# Sequence variants of a minibinder against an actinomycete transporter

The target was a transporter from Actinomycetes, or possibly one domain of it, with the sequence: MSGLKLFHTTSSGVTEVASRLAEVEADVQGLVEAHMEAMLGVRFLASEYVIDCVDGGRIDSLGIDENNAPVVVEFKRGTDAGVINQGLYYMSWLMAHKGVFRGLVHDRFGAHTASRVLWSALRLICVAGDFTRYDLHAVREHRRSIDLVRYRFFGDDLLGLETIAAVGVRAQAARRGRQQATAARCENGQSPVLVEHGAGGRRGAARRGDTA

The starting design was a 68-residue minibinder: SRIIVRLTISAGTTFRFLLPKFRGLSQADALSEIRIEVDDDDLRADASFDAATGILTIRVTRRARRRR

Predicted starting complex, target first:
């Protein structure tokens, strides 16, 4: 698998900017959620959504994309063998509770958008420090719209996202998966909560270290 | 240019970078500060920049075959 390297020019020459994982999962989740439309092509709906069934659970992020498809987004700091299965479980829960999801869309984007939710295009985005070959095979086997997104921080205040293409079964449909981060680093002074302008972009609209 | 992005990757990959210090720059101005290098002659990288968010998007695709 190819990698990404970032360099900057200084008065003393060209220096590589070292990449790193987040110190905690919440750092990458918070930053991506603050810029979810620009980074992932997904308008933000809810964070840490608790599902109220006997099995329990908490969906890291819920959103709706430019095609009005529901999107489940799951985050991991490093590599986690269960992230795809966890996401698939939450997709199944959401399919069984469409009224709950439509209510979220209605409250945030109004009745017109809520009436146009496209359930046949429900998809999962997994954002993690890296993915294994088993993760890549699992995506191909499930025949679902699953995007794998590898993240890295560079220096103090840059976040890079890499959409790892899910080859094969999803070939043509996957060309639009993708995504971005903020300076949730406070140096910009930008509050993630204040950038909730889901209607901004229309098009396009936007792996992995080890365990923690 | 101040930022060099070097990519060693497969086709079909998209990268997004949040560049908070570039917010407000036009796409032309932002891209004049960024040099993108791809390690594979069969790949091309296309970049765009959103001034409002400060997000750089890089899409890597396989070059279309040209017949001269």
């Amino acid at each position: 698998m190819s990698g990404l390297k970032l360099f900057h020019t200084t008065s003393s020459g060209v220096t590589e900017v070292a990449s790193r994982l987040a110190e905690v999962e919440a750092d990458v989740q918070g930053l991506v959620e603050a810029h979810m439309e620009a980074m992932l092509g997904v308008r933000f709906l809810a964070s840490e959504y608790v599902i109220d069934c006997v099995d329990g659970g908490r969906i890291d992020s819920l959103g709706i994309d430019e095609n009005n498809a529901p999107v489940v987004v799951e985050f991991k700091r490093g590599t986690d063998a269960g992230v795809i299965n966890q996401g698939l479980y939450y997709m199944s829960w959401l399919m069984a509770h469409k009224g709950v999801f439509r209510g979220l869309v209605h409250d945030r984007f109004g009745a017109h958008t809520a009436s146009r939710v496209l359930w046949s295009a429900l998809r999962l985005i997994c954002v993690a420090g890296d993915f294994t070959r088993y993760d890549l095979h699992a995506v191909r086997e499930h025949r679902r719209s699953i995007d794998l997104v590898r993240y890295r921080f560079f220096g103090d205040d840059l976040l890079g996202l890499e959409t790892i293409a899910a080859v094969g079964v999803r070939a043509q449909a996957a060309r639009r998966g993708r995504q971005q981060a903020t300076a949730a680093r406070c140096e910009n002074g930008q509050s993630p909560v204040l950038v909730e302008h889901g209607a901004g972009g229309r098009r396009g609209a936007a792996r992995r270290g080890d365990t923690a | 240019s101040r930022i060099i992005v070097r990519l060693t990757i497969s086709a079909g990959t998209t990268f997004r970078f949040l560049l908070p210090k570039f917010r407000g720059l036009s796409q032309a101005d932002a891209l004049s500060e960024i040099r993108i290098e791809v390690d594979d002659d069969d790949l091309r990288a296309d970049a765009s920049f959103d001034a409002a968010t400060g997000i750089l998007t890089i899409r890597v695709t396989r070059r279309a075959r040209r017949r001269r």

Two binder strands paired with the target through backbone hydrogen bonds. The first, with its flanking loops, ran along target Gly3 to Thr9, and the second along target Leu159 to Thr163. Beside them, binder Arg16, Leu18, Thr53 and Ile55 met a helical patch formed by target His35, Ala38 and Met39.

All structures and binding effects were computed, and experiments might show otherwise. Each variant was made from, and compared with, the best design up to that point, termed the reference.

## 1. Leu18Val

Leu18Val was predicted to impair binding. Binder Leu18, in the second strand, had rested against target His35 while its backbone paired with target Leu159. The variant had no reliably modelled binding mode, but valine may have been too short to reach the helix.

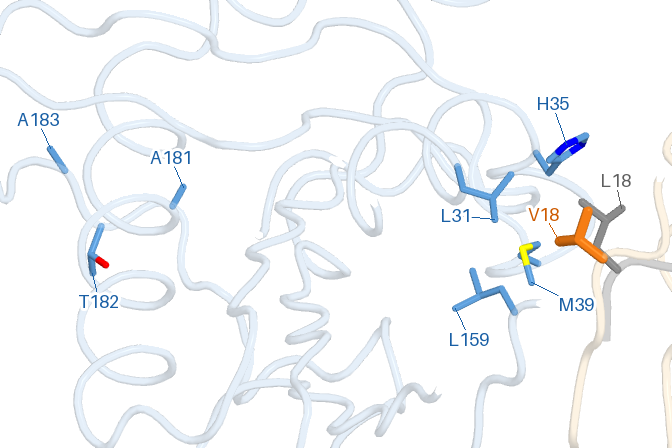
Leu18Val, with the old side chain in gray, the new one in orange and target residues, including Leu31, His35, Met39 and Leu159, in blue. The close-ups each come from a single predicted structure, whose polar contacts are dashed; a bond that most other predictions lack is treated as absent in the text.

## 2. Leu18Ala

Predicted binding was also impaired by Leu18Ala, and the binder's placement became uncertain. Alanine is smaller still and lacks valine's branching, so the simplest shared explanation was a loss of nonpolar contact with target His35.

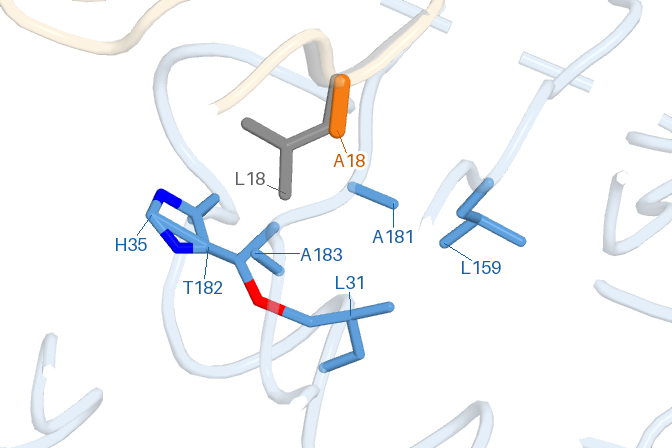
Leu18Ala laid onto the reference pose, with target Leu31, His35 and Leu159.

## 3. Ile4Val

Ile4Val left predicted binding essentially unchanged and was not retained. In the first strand, binder Ile4 had lain against target Phe7 and Val14. Valine lost these side-chain contacts as the binder shifted, but kept the backbone hydrogen bond to Phe7, suggesting that strand pairing mattered more here.

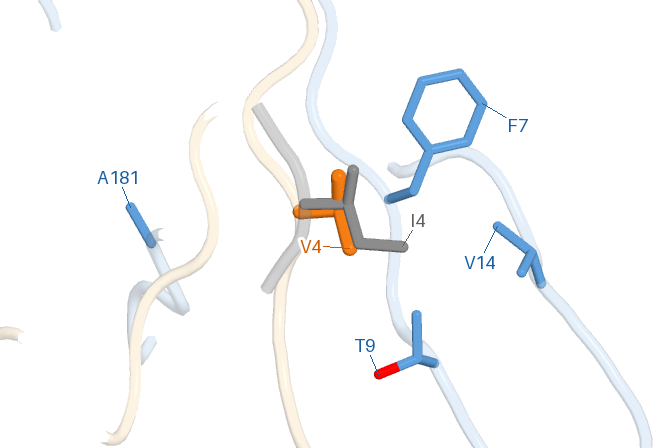
Ile4Val with target Phe7, Thr9 and Val14.

## 4. Arg16Pro

The Arg16Pro mutation was predicted to destabilize the complex. From the second strand, binder Arg16 had paired with target Leu161, leaned on target Met39 and hydrogen-bonded to the backbone of Ala38 and Met39. No dependable arrangement emerged for the variant. Proline lacks both an amide hydrogen and a long polar side chain, so it probably compromised strand and helix contacts together.

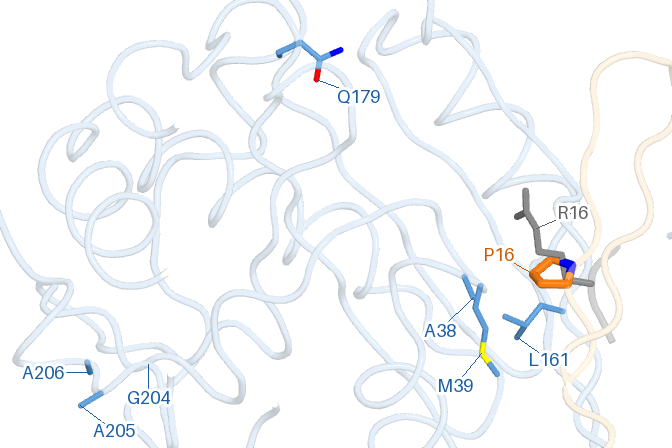
Arg16Pro with target Ala38, Met39 and Leu161.

## 5. Arg2Asn

With Arg2Asn, no appreciable change in binding was predicted, and the reference stood. The binder moved, yet this loop residue kept its backbone hydrogen bond to target Thr9, an interaction that requires no particular side chain.

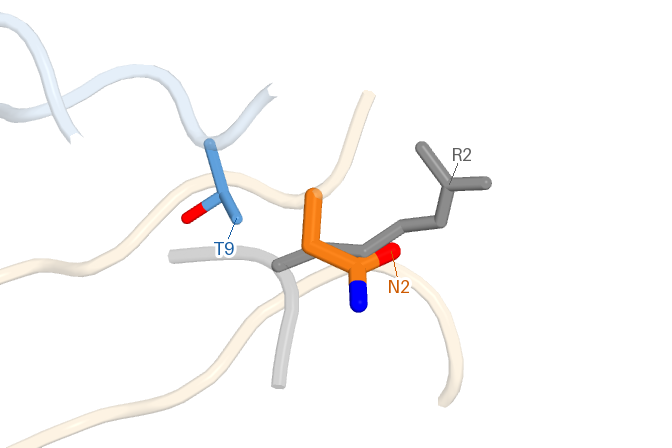
Arg2Asn with target Thr9.

## 6. Thr14Leu

Thr14Leu was predicted to impair binding. Binder Thr14 had contacted the target only through backbone pairing with Thr163, and the variant could not be placed reliably, so the contacts offered no explanation. Threonine's β-branched side chain may have helped keep the second strand extended.

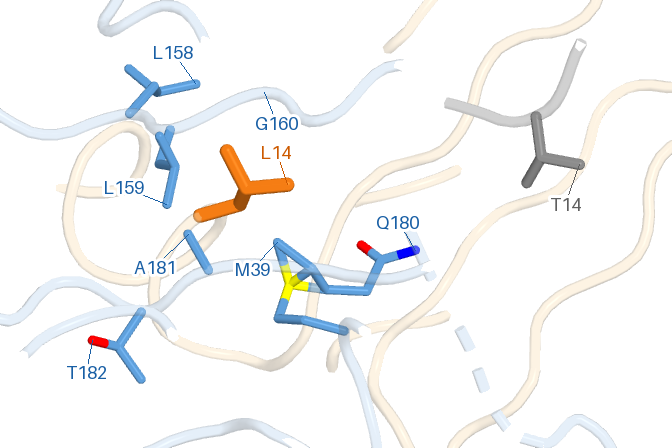
Thr14Leu superimposed on the reference pose, with target Met39, Leu158, Leu159 and Gly160.

## 7. Arg6Asp and Ile55Tyr

Together, Arg6Asp and Ile55Tyr were predicted to destabilize the complex. Binder Arg6, in the first strand, had paired with target Lys5 and lain against Phe7, while binder Ile55, in the fifth strand, had covered target His35, Ala38 and Met39. The new interface was poorly defined. Aspartate is a poor strand former and tyrosine might have crowded the helix, but their effects could not be separated.

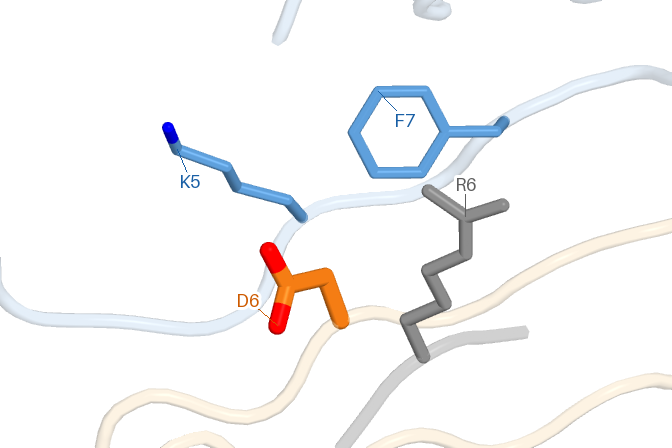
Arg6Asp with target Lys5 and Phe7.

## 8. Phe17Ile and Thr53Ala

Combining Phe17Ile with Thr53Ala was predicted to improve binding greatly, and this variant became the reference. In the second strand, binder Phe17 had contacted target Leu4, Phe154 and Gly160, whereas isoleucine settled against target Leu4 and Leu6. Binder Thr53, in a loop, had rested on target Ala38, whereas alanine only grazed His35 and Ala38.

As the binder shifted, its Phe15 gained contact with target Gly3 and its Thr13 lost contact with target Glu162. An aliphatic, strand-favoring residue plausibly suited the target leucines, although neither mutation was tested alone.

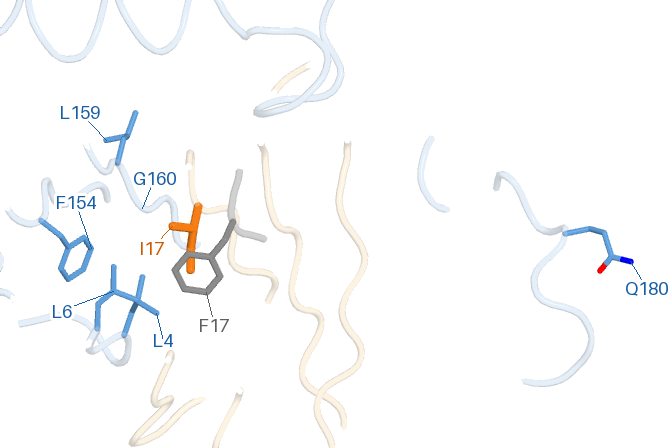
Phe17Ile with target Leu4, Leu6, Phe154 and Gly160.

## 9. Ile3Lys and Ile55Asn

Severe destabilization was predicted for Ile3Lys with Ile55Asn. In the reference, binder Ile3 only brushed target Phe7, while binder Ile55 still covered target His35, Ala38 and Met39. The variant had no trustworthy pose. Polar asparagine probably suited that largely nonpolar patch poorly, but the lysine may also have contributed.

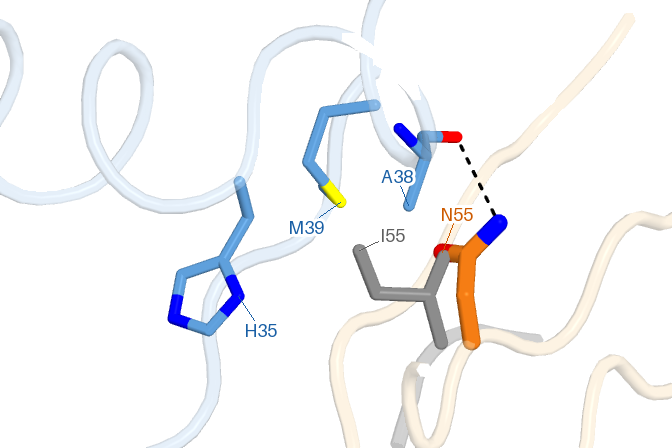
Ile55Asn with target His35, Ala38 and Met39.

## 10. Ile17Thr

Ile17Thr was predicted to impair binding severely. Binder Ile17 had nestled against target Leu4 and Leu6, and with threonine the complex was no longer well defined. Since both residues are β-branched, the loss probably came from placing a smaller, hydroxyl-bearing side chain against a hydrophobic surface.

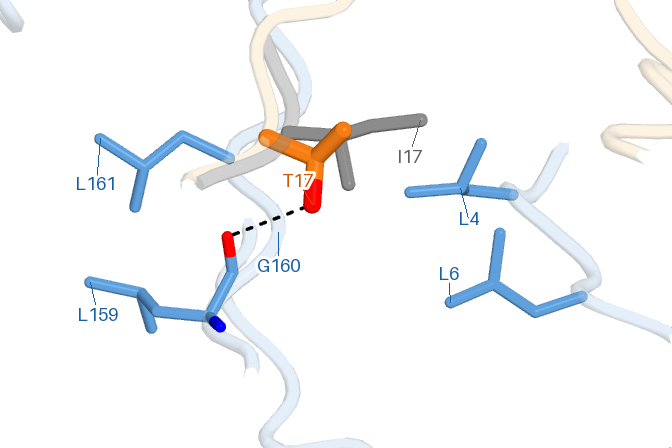
Ile17Thr with target Leu4, Leu6 and Leu159 to Leu161.

## 11. Ile55Val

Ile55Val was predicted to stabilize the complex and was carried forward. Valine kept the contacts with target Ala38 and Met39 but gave up His35, and the binder shifted so that its Leu18 also reached target Met39. A smaller side chain that remained nonpolar may have let the binder sit more comfortably against the helix.

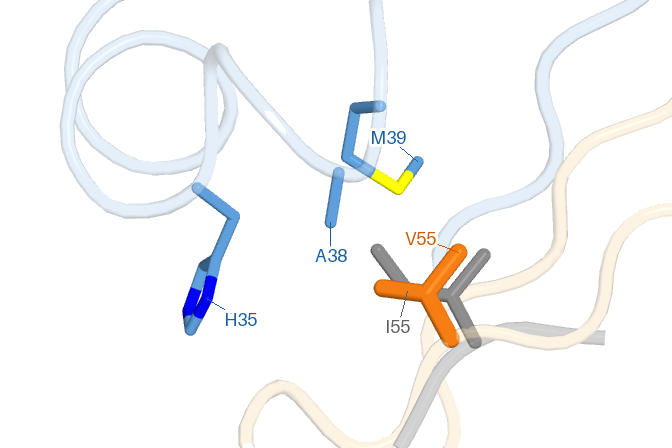
Ile55Val with target His35, Ala38 and Met39.

## 12. Val5Glu

The complex was predicted to be strongly destabilized by Val5Glu. Binder Val5, in the first strand, had lain against target Leu6, whereas glutamate found no lasting partner. The binder moved, separating its Phe15 from target Gly3 and its Pro20 from target Asp157, and its Arg16 lost the hydrogen bond to target Ala38. A charge beside the hydrophobic Leu6 probably disturbed the wider interface.

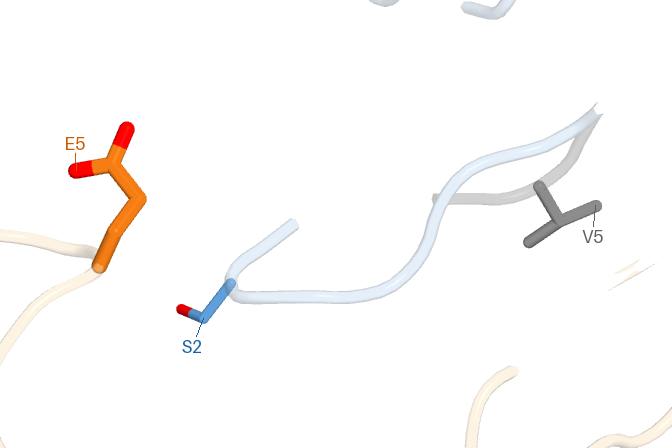
Val5Glu with target Ser2, the earlier binder laid onto the new pose.

## 13. Gly12Glu

Gly12Glu was predicted to improve binding, making this variant the reference. Neither residue at this binder loop position touched the target consistently, so direct contacts did not explain the gain. The pose shifted, however, and neighboring binder Thr13 gained a hydrogen bond to the backbone of target Thr163, which suggested an indirect effect through the loop.

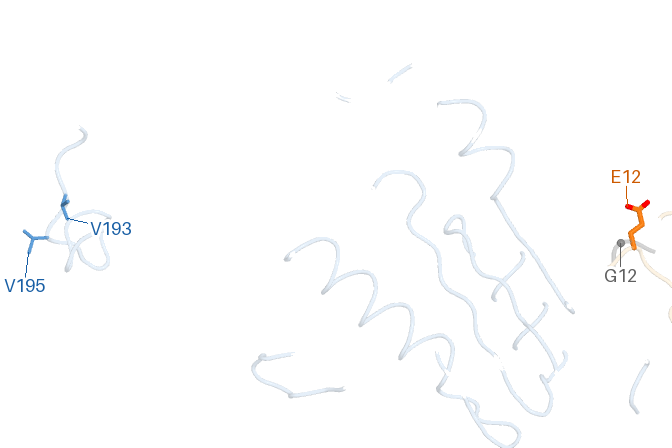
Gly12Glu with target Val193 and Val195.

## 14. Arg6Ile

Predicted binding stayed about the same with Arg6Ile, which was not kept. Isoleucine preserved both the backbone pairing with target Lys5 and the contact with target Phe7, although binder Ile4 lost its side-chain contacts with target Phe7 and Val14. A positive charge therefore appeared unnecessary at binder position 6.

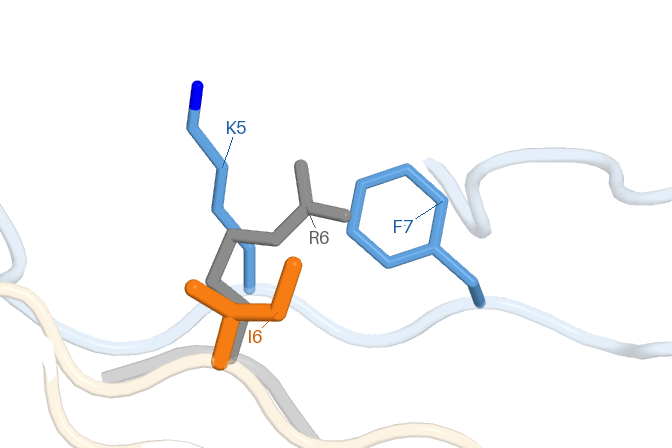
Arg6Ile with target Lys5 and Phe7.

## 15. Ile17Trp and Leu18Arg

The pair Ile17Trp and Leu18Arg was predicted to impair binding greatly. Binder Ile17 had met target Leu4 and Leu6, and binder Leu18 by now contacted target Leu31, His35, Met39 and Leu159. No convincing placement was found for the variant. Tryptophan may have been too bulky, or arginine too polar for its mostly hydrophobic surroundings, and either or both could have been responsible.

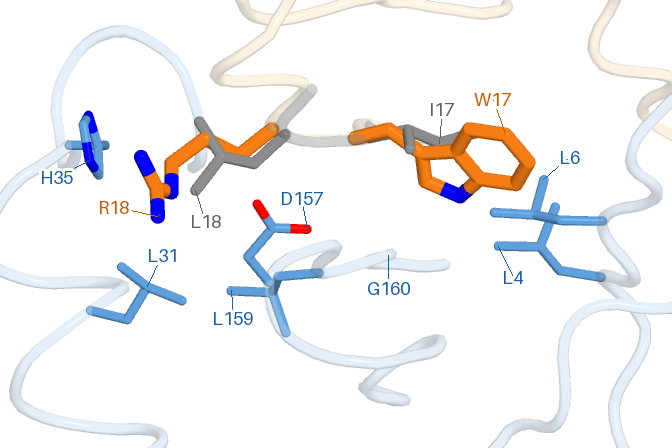
Ile17Trp and Leu18Arg laid onto the reference pose, with target Leu4, Leu6, Leu31, His35 and Leu159.

## 16. Ile3Gly

Ile3Gly was predicted to destabilize the complex. Both residues made only glancing contact with target Phe7, so the interface did not account for the difference. Glycine's flexibility may have loosened the binder's first strand.

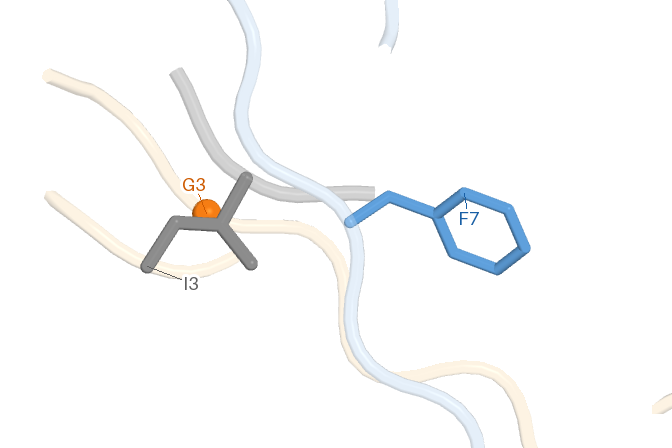
Ile3Gly with target Phe7.

## 17. Arg2Leu

Arg2Leu had no clear effect on predicted binding, and the reference was retained. In a shifted pose, leucine kept the backbone pairing with target Thr9 and added further hydrogen bonding and side-chain contact with that residue. As with asparagine, the side chain at this binder position seemed to matter little.

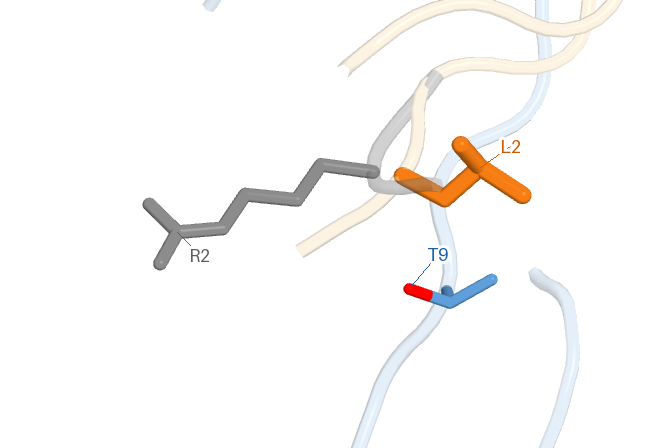
Arg2Leu with target Thr9, the earlier binder superimposed on the new pose.

## The resulting design and the preferences of the site

The best design overall was variant 13, which carried Gly12Glu, Phe17Ile, Thr53Ala and Ile55Val and was predicted to bind far better than the starting design.

Its sequence was: SRIIVRLTISAETTFRILLPKFRGLSQADALSEIRIEVDDDDLRADASFDAAAGVLTIRVTRRARRRR

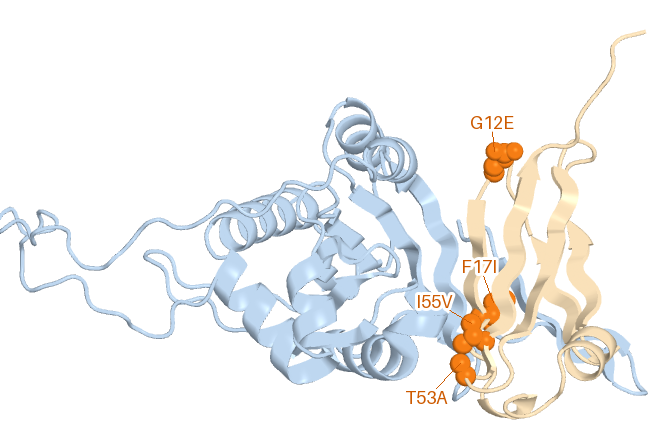
The whole final complex, with the target in pale blue, the binder in pale orange and side chains that differ from the start as orange spheres.

The predictions favored a binder that paired its backbone with both target segments, through binder positions 2, 4, 6 and 8 on one side and 14, 16 and 18 on the other. The single substitutions at positions 2, 4 and 6 preserved this pairing and were tolerated. Binder Ile3 was preferred to glycine and Thr14 to leucine, perhaps because they supported the strands, and Arg16, which also hydrogen-bonded to the target helix, was preferred to proline. Glutamate was favored over glycine at loop position 12, apparently for indirect reasons.

Around this framework, the predictions favored moderately sized nonpolar side chains: binder Val5 and Ile17 against the target's Leu4 and Leu6 surface, binder Leu18 reaching target Leu31, His35, Met39 and Leu159, and binder Val55 against target Ala38 and Met39. They disfavored a negative charge at binder position 5, a polar residue at 17 and a shorter side chain at 18. Tryptophan at 17, arginine at 18 and tyrosine or asparagine at 55 also appeared best avoided, although that evidence came only from paired mutations.